The binder, a nanobody, covered a patch of helices and a connecting loop on a DUF1878 family protein from Bacillaceae. The patch mixed charged side chains, exposed backbone and some hydrophobic surface.

Target sequence: MDEEWRERIERLEFHQKLLMELIEEKHPFYRLIIKRKITEKEMSKLYSLCAVLERKLAEERKQGMVYHGELLDEFIGELNPKLNPEETIMALKKQGLYIDLVTVLQDRIRERRIGGND

Starting binder sequence: QVQLVETGGGSVQAGDSLTLSCAASERPLSKYNIGWYRQVPGKEREPVAALRGIRDTANYADSVEGRFTISRDNAKNTMYLRMSSLKPEDTAVYYCAAVPKDDTSFDMKYWGQGTQVTVSS

Predicted structure:
Amino acid sequence: MDEEWRERIERLEFHQKLLMELIEEKHPFYRLIIKRKITEKEMSKLYSLCAVLERKLAEERKQGMVYHGELLDEFIGELNPKLNPEETIMALKKQGLYIDLVTVLQDRIRERRIGGND
Amino acid sequence: QVQLVETGGGSVQAGDSLTLSCAASERPLSKYNIGWYRQVPGKEREPVAALRGIRDTANYADSVEGRFTISRDNAKNTMYLRMSSLKPEDTAVYYCAAVPKDDTSFDMKYWGQGTQVTVSS
């Protein structure tokens, strides 16, 4: 690796930092992806997971289910270990991605937090 | 207040295998989401593998997928990281970590002291 390549990477990283300061609260999911150094392949896997869970949610509703507790467990288990489940759910929701799914998942986390009593 | 102690680190050559162990005490590990992390000096600690959820779903960082396996033996109250096809870039201090499965923050709370893994060319 020569010096010119290293300098290019350092410049790109500096410009990335400046761009992050310019990004207000409008793209919290992309901000999280950059902060956690999620690669394109890893991001694609996350989108695939969310798409699978959205299909499962639709099927569960068709069958009359309202709880959907297994969806949260699957999300927690399959999520890339670089990402925190609740932080990711909140970021997706705030950016308007997979809204129906992430609202259900968020509700399950809140119920787990309240129902931990007793 | 689970307490975690790693063992099994050492020096090996590229292509070798190594298994790390993390013994837990004070609490049953079966009630925890667990994981392995690693850290190279001067860099942030990064996740390597996790075993999470009621079904103990295994998930891996892309850099180790297919080469590393996380597991748990509840009878021995111990978690493991089996590492195969080791590369020099796997050189790091490895930490085991745990958080109760019912914890709603999902952040690892309990950490071992770390064990060094060194992989030579």

All structures and binding outcomes here were computed, not measured. Residues were numbered sequentially along each chain, without an antibody numbering scheme. Every replacement was made in the binder, on the running best, which was initially the starting design.

The first candidate had aspartate in place of Pro100, which made no steady contact, and valine in place of Asp107, which hydrogen-bonded to target Asn84. Engagement was predicted to be preserved. Valine only grazed Asn84, suggesting that the bond was dispensable. The starting design was kept.

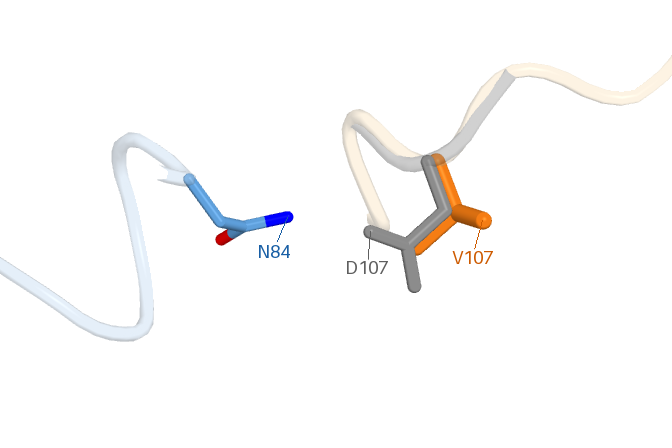
Valine in place of Asp107 beside target Asn84, with the old side chain gray, the new one orange and target residues blue. The close-ups each come from a single predicted structure, whose polar contacts are dashed; the discussion ignores those that don't recur across predictions.

Next came tyrosine in place of Gly53, methionine in place of Ile54, glycine in place of Asp102 and alanine in place of Ser105. Gly53 and Asp102 had scarcely reached the target, while the backbones of Ile54 and Ser105 bonded to target Asp73 and Asn84, respectively. Carrying these, the binder was predicted to bind far worse. No reliable pose emerged; tyrosine may have crowded the glycine's space.

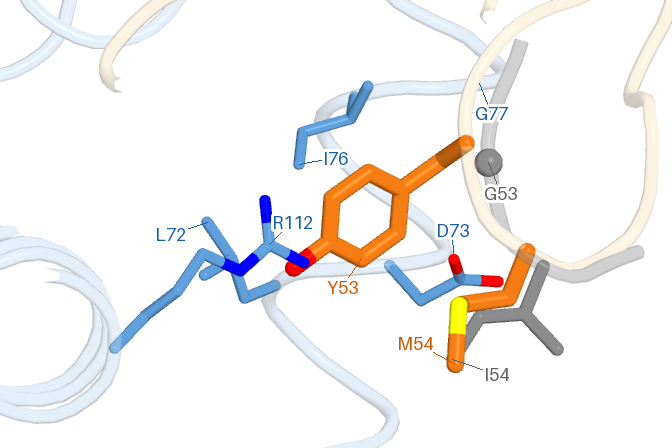
Methionine 54 and tyrosine 53, overlaid on the earlier pose, near target Asp73 and Ile76.

Another candidate had phenylalanine in place of Arg52, methionine in place of Phe106, and serine in place of both Thr57 and the peripheral Lys101. Arg52, in CDR2, had bonded to the backbone of target Ile76 and Leu79, and Thr57 lay against target Gly77 and Glu78. Phe106, in CDR3, rested on target Ile76, Pro85, Glu86 and Ile109. The variant showed greatly reduced predicted binding and could not be placed confidently. Losing either arginine's hydrogen bonds or the ring at 106 could explain this.

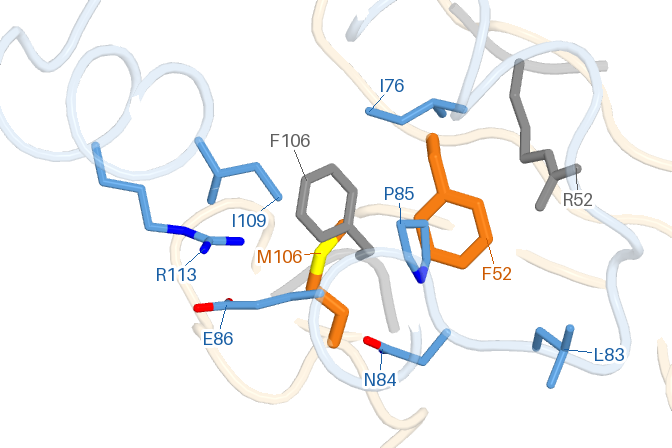
Methionine 106 and phenylalanine 52 with target Ile76, Pro85 and Ile109.

Asparagine in place of Thr57 was then combined with valine in place of both Asn59 and Asp107. Asn59 had bonded to the backbone of target Glu78 and touched Pro81. Relative to the running best, this candidate was predicted to bind worse. Asn57 bonded to target Glu78 and Val59 packed there, but binder residues 54 and 55 lost their links to target Asp73 and Glu70, perhaps because CDR2 shifted.

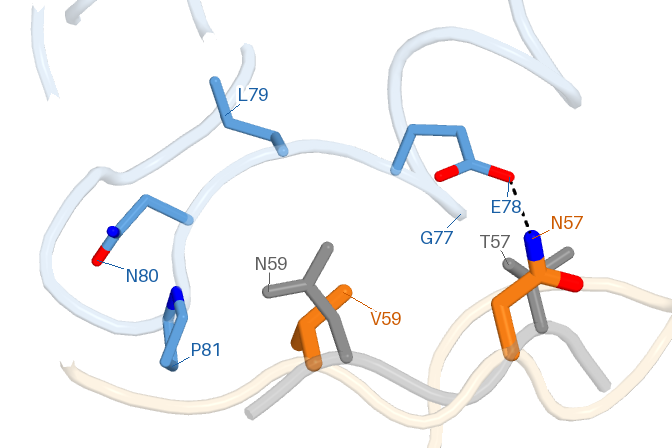
Valine 59 and asparagine 57 near target Glu78 and Pro81.

Methionine in place of Asn59 and isoleucine in place of Phe106 altered the contacts with target Glu78 and the hydrophobic patch around Pro85. Carrying both, the binder was severely impaired in predicted binding. Its pose was uncertain; isoleucine may have covered that patch less well than a flat ring.

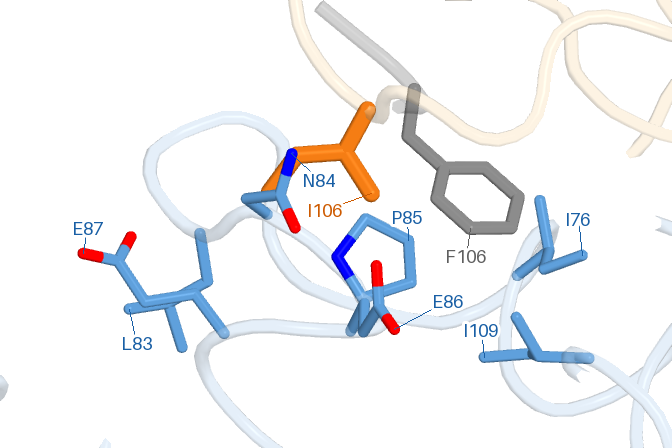
Isoleucine 106, overlaid on the earlier pose, near target Ile76, Pro85 and Ile109.

Histidine in place of Arg52, with methionine in place of Asn59, changed two residues that bonded to target backbone: predicted binding deteriorated sharply. No dependable pose remained. Histidine probably lacked arginine's reach, although methionine could also have contributed.

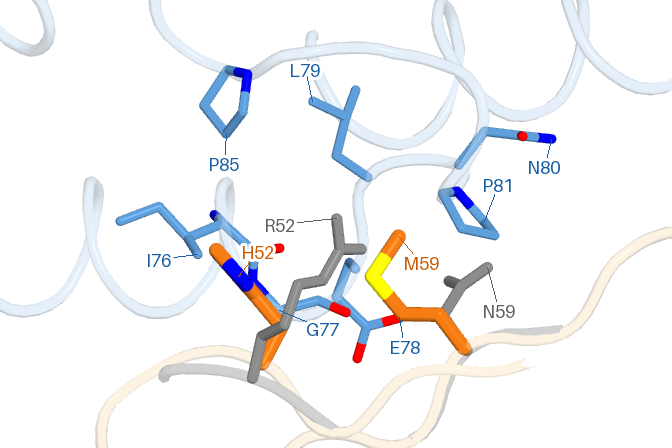
Histidine 52 and methionine 59, overlaid on the earlier pose, along target Ile76 to Pro81.

The following candidate had tyrosine in place of Arg55, aspartate in place of Asn59, alanine in place of Thr104 and leucine in place of Phe106. Arg55 had formed a salt bridge with target Glu70, and Thr104 had touched target Arg112 and bonded to Arg113. Engagement was expected to be greatly impaired. With no trustworthy pose and so many contacts altered, no single cause stood out.

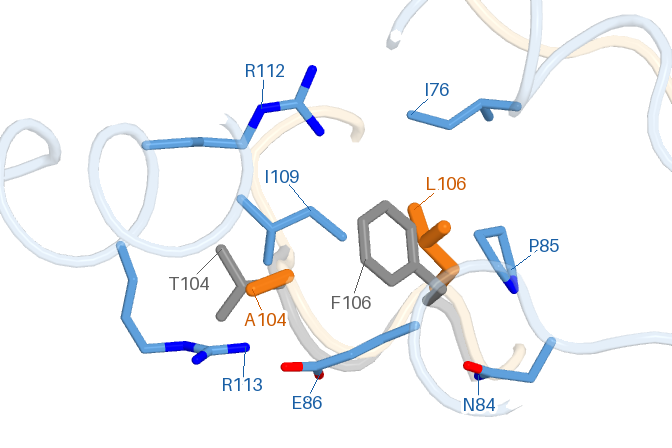
Alanine 104 and leucine 106, overlaid on the earlier pose, near target Ile109, Arg112 and Arg113.

Alanine in place of Gly53, leucine in place of Ile54 and serine in place of Thr57 were conservative replacements facing target Asp73 to Glu78. Carrying them, the binder was predicted to bind worse. Its placement was uncertain, and possibly the loop needed glycine's flexibility.

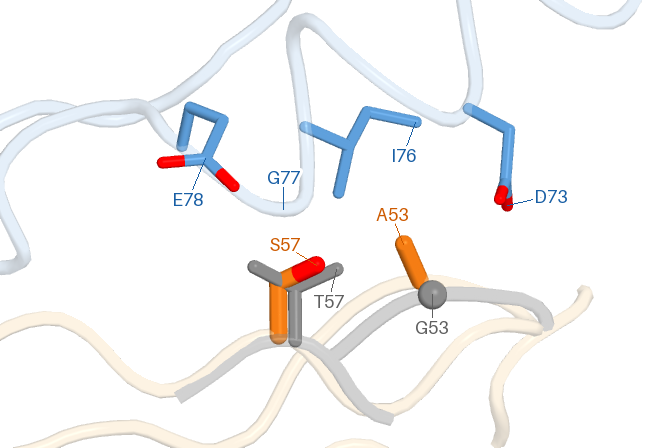
Serine 57 and alanine 53 near target Asp73, Ile76 and Glu78.

In CDR1, which made no steady contact at these positions, aspartate went in place of both Lys31 and Asn33, and leucine in place of Ile34. Proline in place of Asp107, the partner of target Asn84, accompanied them. The variant showed much reduced predicted binding and no settled pose. Proline may have distorted CDR3, though its effect was not isolated.

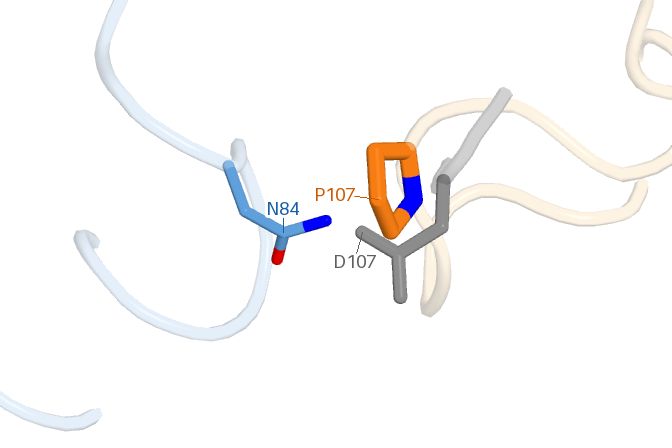
Proline in place of Asp107 beside target Asn84.

Lysine in place of Thr104 and leucine in place of Asp107 changed the partners of target Arg113 and Asn84. Relative to the running best, predicted binding was about the same. Lysine spread along target Ile109 to Ile114 and bonded to backbone, while leucine hardly reached Asn84. Gains perhaps offset losses, and neither replacement was kept.

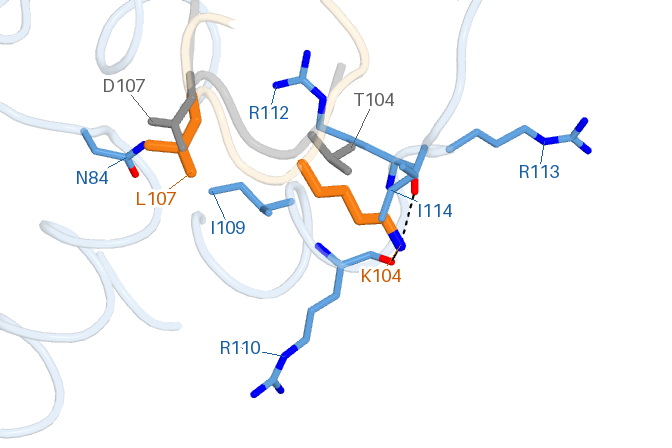
Lysine 104 and leucine 107 with target Asn84, Arg110, Arg112 and Arg113.

Glutamate in place of Arg52 came with threonine in place of both Ser105 and Phe106, residues that had contacted the target stretch from Ile76 to Glu86. Carrying these, the binder was heavily impaired in predicted binding. No convincing pose was found. Glutamate could not donate hydrogen bonds to backbone carbonyls, and threonine was much smaller than phenylalanine; either might have mattered.

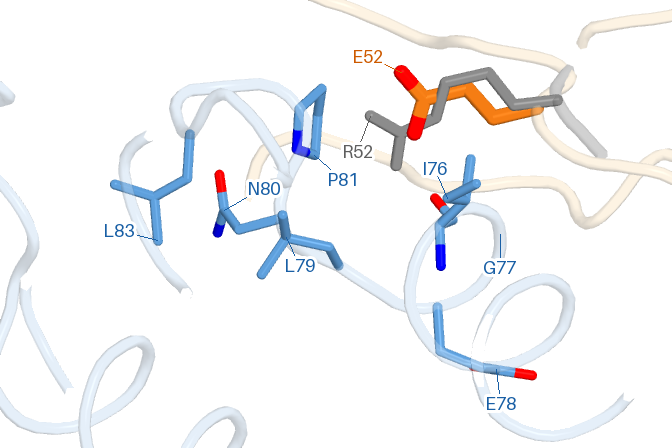
Glutamate 52, overlaid on the earlier pose, near target Ile76 and Leu79.

Histidine in place of Ile54, asparagine in place of Thr57 and threonine in place of Ser105 changed the partners of target Asp73, Glu78 and Asn84: predicted binding improved. His54 and Thr105 kept their backbone bonds, Asn57 added a bond to target Glu78, and binder Arg52 now bonded to the backbone of target Leu79, Asn80 and Leu83. Since Asn57 had also appeared in a poorer candidate, the combination probably mattered. This became the running best.

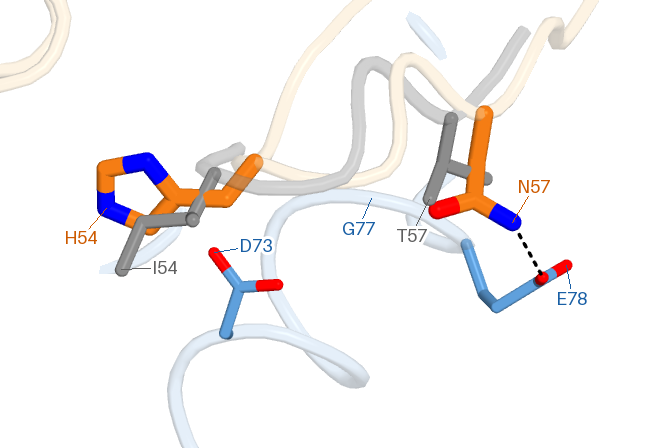
Asparagine 57 and histidine 54 with target Asp73, Gly77 and Glu78.

Leucine in place of Arg52 and asparagine in place of Asp107 then altered the bonds to that target loop and to Asn84. Engagement was expected to be badly impaired. The pose was unresolved. Position 107 had tolerated valine and leucine, so losing arginine seemed the likelier cause.

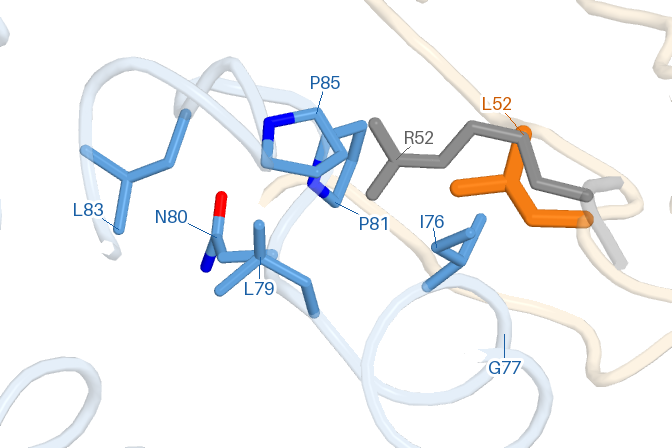
Leucine in place of Arg52 near target Leu79, Asn80 and Leu83.

The next candidate had aspartate in place of Asn33, leucine in place of Ile34, valine in place of Asn59 and tryptophan in place of Phe106. The first two had made little or no contact, Asn59 had bonded to target Glu78, and Phe106 had covered the hydrophobic patch. Carrying these, the binder was predicted to bind better. Val59 packed against target Glu78 and Pro81, while Trp106 kept phenylalanine's partners and perhaps covered them more fully. All four were carried forward, with no individual credit assignable.

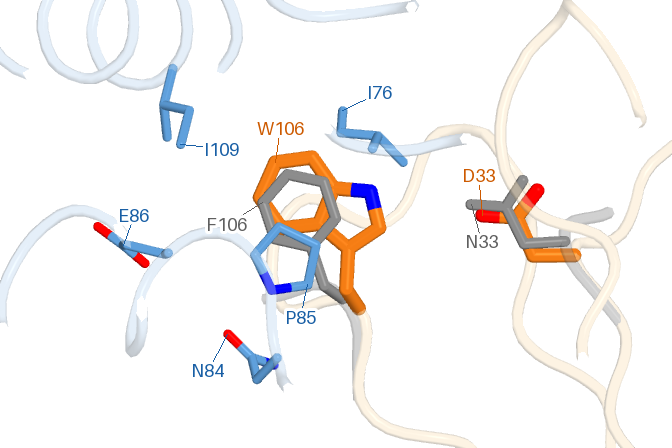
Tryptophan 106 and aspartate 33 with target Ile76, Pro85 and Ile109.

Threonine in place of Ala50, which brushed target Pro81, came with phenylalanine in place of Asn57 and serine in place of Asp107, which bonded to target Glu78 and Asn84. The variant showed essentially unchanged predicted binding. Threonine packed against Pro81, phenylalanine lay across target Glu74, Gly77 and Glu78, and serine kept the Asn84 bond. Added packing may have balanced lost hydrogen bonds, including some from binder Arg52. The running best stood.

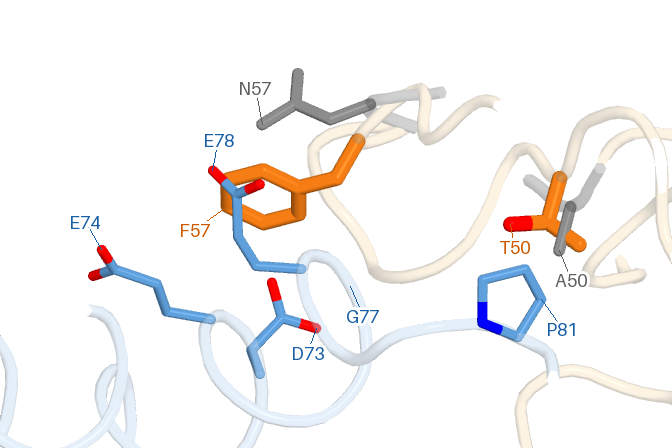
Phenylalanine 57 and threonine 50 near target Glu74, Glu78 and Pro81.

Another candidate had lysine in place of Arg52, serine in place of Arg55, alanine in place of Val59 and leucine in place of Thr105. Arg55 had by now become marginal, while the others contacted target Glu78 to Asn84. Relative to the running best, it was predicted to bind far worse. It had no reliable pose, hinting that positive charge could not substitute for arginine's broad hydrogen-bonding group at 52.

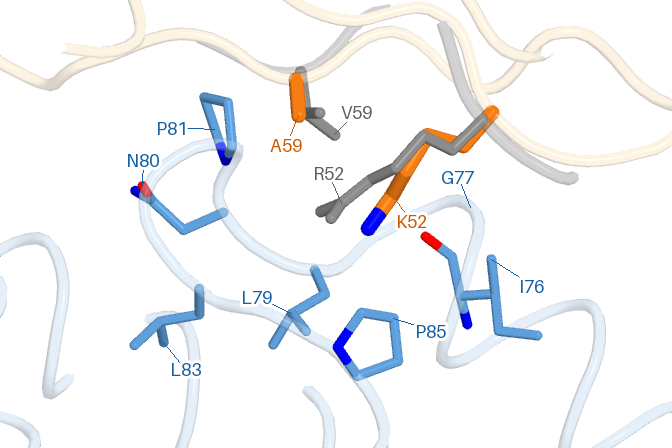
Lysine 52 and alanine 59, overlaid on the earlier pose, near target Leu79 and Pro81.

Histidine in place of both Arg52 and Asp107 again changed the partners of the target loop backbone and Asn84. Carrying the pair, the binder was greatly impaired in predicted binding. Its position was undefined, as with every earlier candidate lacking Arg52.

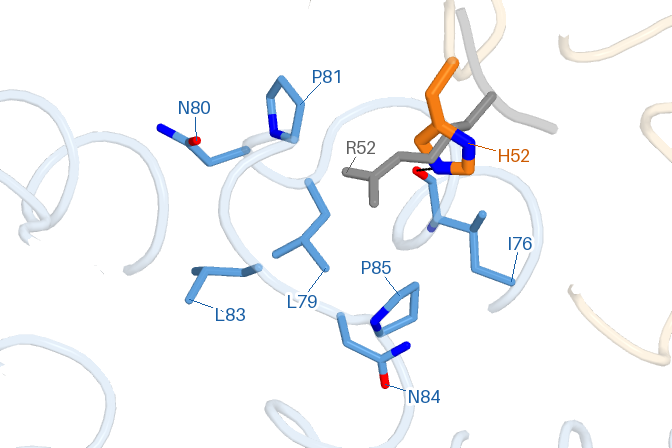
Histidine in place of Arg52 near target Leu79, Asn80 and Leu83.

Tyrosine in place of Arg52, glutamine in place of both Arg55 and Val59, and leucine in place of Thr104 altered contacts with the target loop and Arg113: predicted binding deteriorated steeply. No credible pose resulted, and the missing Arg52 was again a plausible reason.

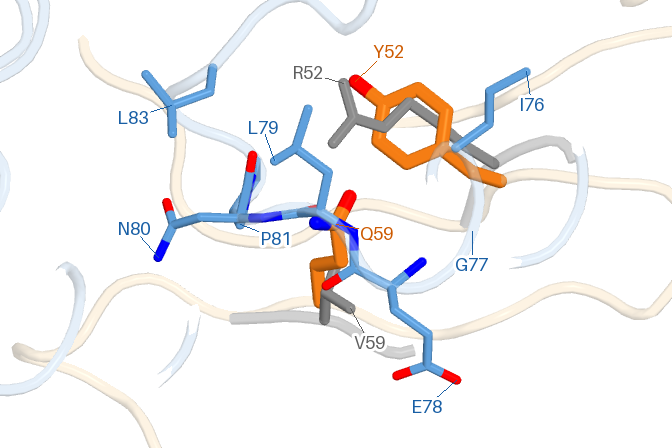
Tyrosine 52 and glutamine 59, overlaid on the earlier pose, along target Glu78 to Pro81.

Histidine in place of Pro100, which had no steady contact, was paired with valine in place of Asp107, still bonded to target Asn84. Engagement was predicted to be enhanced. His100 made no steady contact and Val107 only skimmed Asn84, but the backbone of binder Trp106 now bonded to that residue. Binder Arg55 gained a salt bridge with target Glu74, though it also approached the like-charged Lys56. Valine had brought no gain in earlier combinations, so a context-dependent adjustment of CDR3 seemed possible. Both replacements were kept.

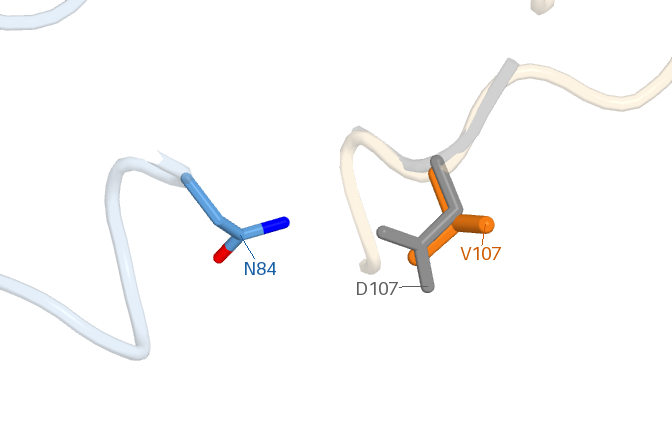
Valine in place of Asp107 beside target Asn84.

That candidate was the overall best, with a confidently modelled interface and far better predicted binding than the starting design.

Final binder sequence: QVQLVETGGGSVQAGDSLTLSCAASERPLSKYDLGWYRQVPGKEREPVAALRGHRDNAVYADSVEGRFTISRDNAKNTMYLRMSSLKPEDTAVYYCAAVHKDDTTWVMKYWGQGTQVTVSS

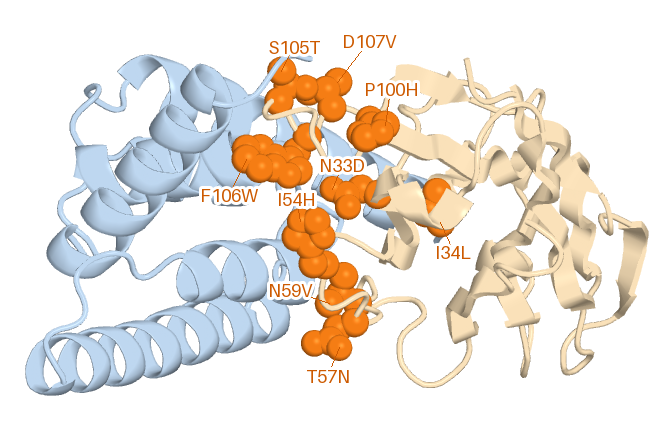
The final complex, with the target pale blue, the binder pale orange and side chains that differ from the start as orange spheres.

The predictions favored a binder with two main anchors. One was arginine at 52, bonding to the backbone of target Leu79, Asn80 and Leu83. The other was a large aromatic side chain at 106, covering target Ile76, Pro85, Glu86 and Ile109. Every candidate lacking either fared far worse, although those replacements always came with others.

Around these anchors, the best design placed asparagine at 57 and valine at 59 against target Glu78, threonine at 104 against target Arg113, and the backbone of 105 and 106 against target Asn84. Its framework added Pro47 against target Pro81 and a salt bridge from Glu65 to target Lys45. Positions 57, 104 and 107 accepted quite different side chains. The predictions argued against replacing Arg52, even with lysine, or using a nonaromatic residue at 106, and more tentatively against replacing Gly53 or putting proline at 107.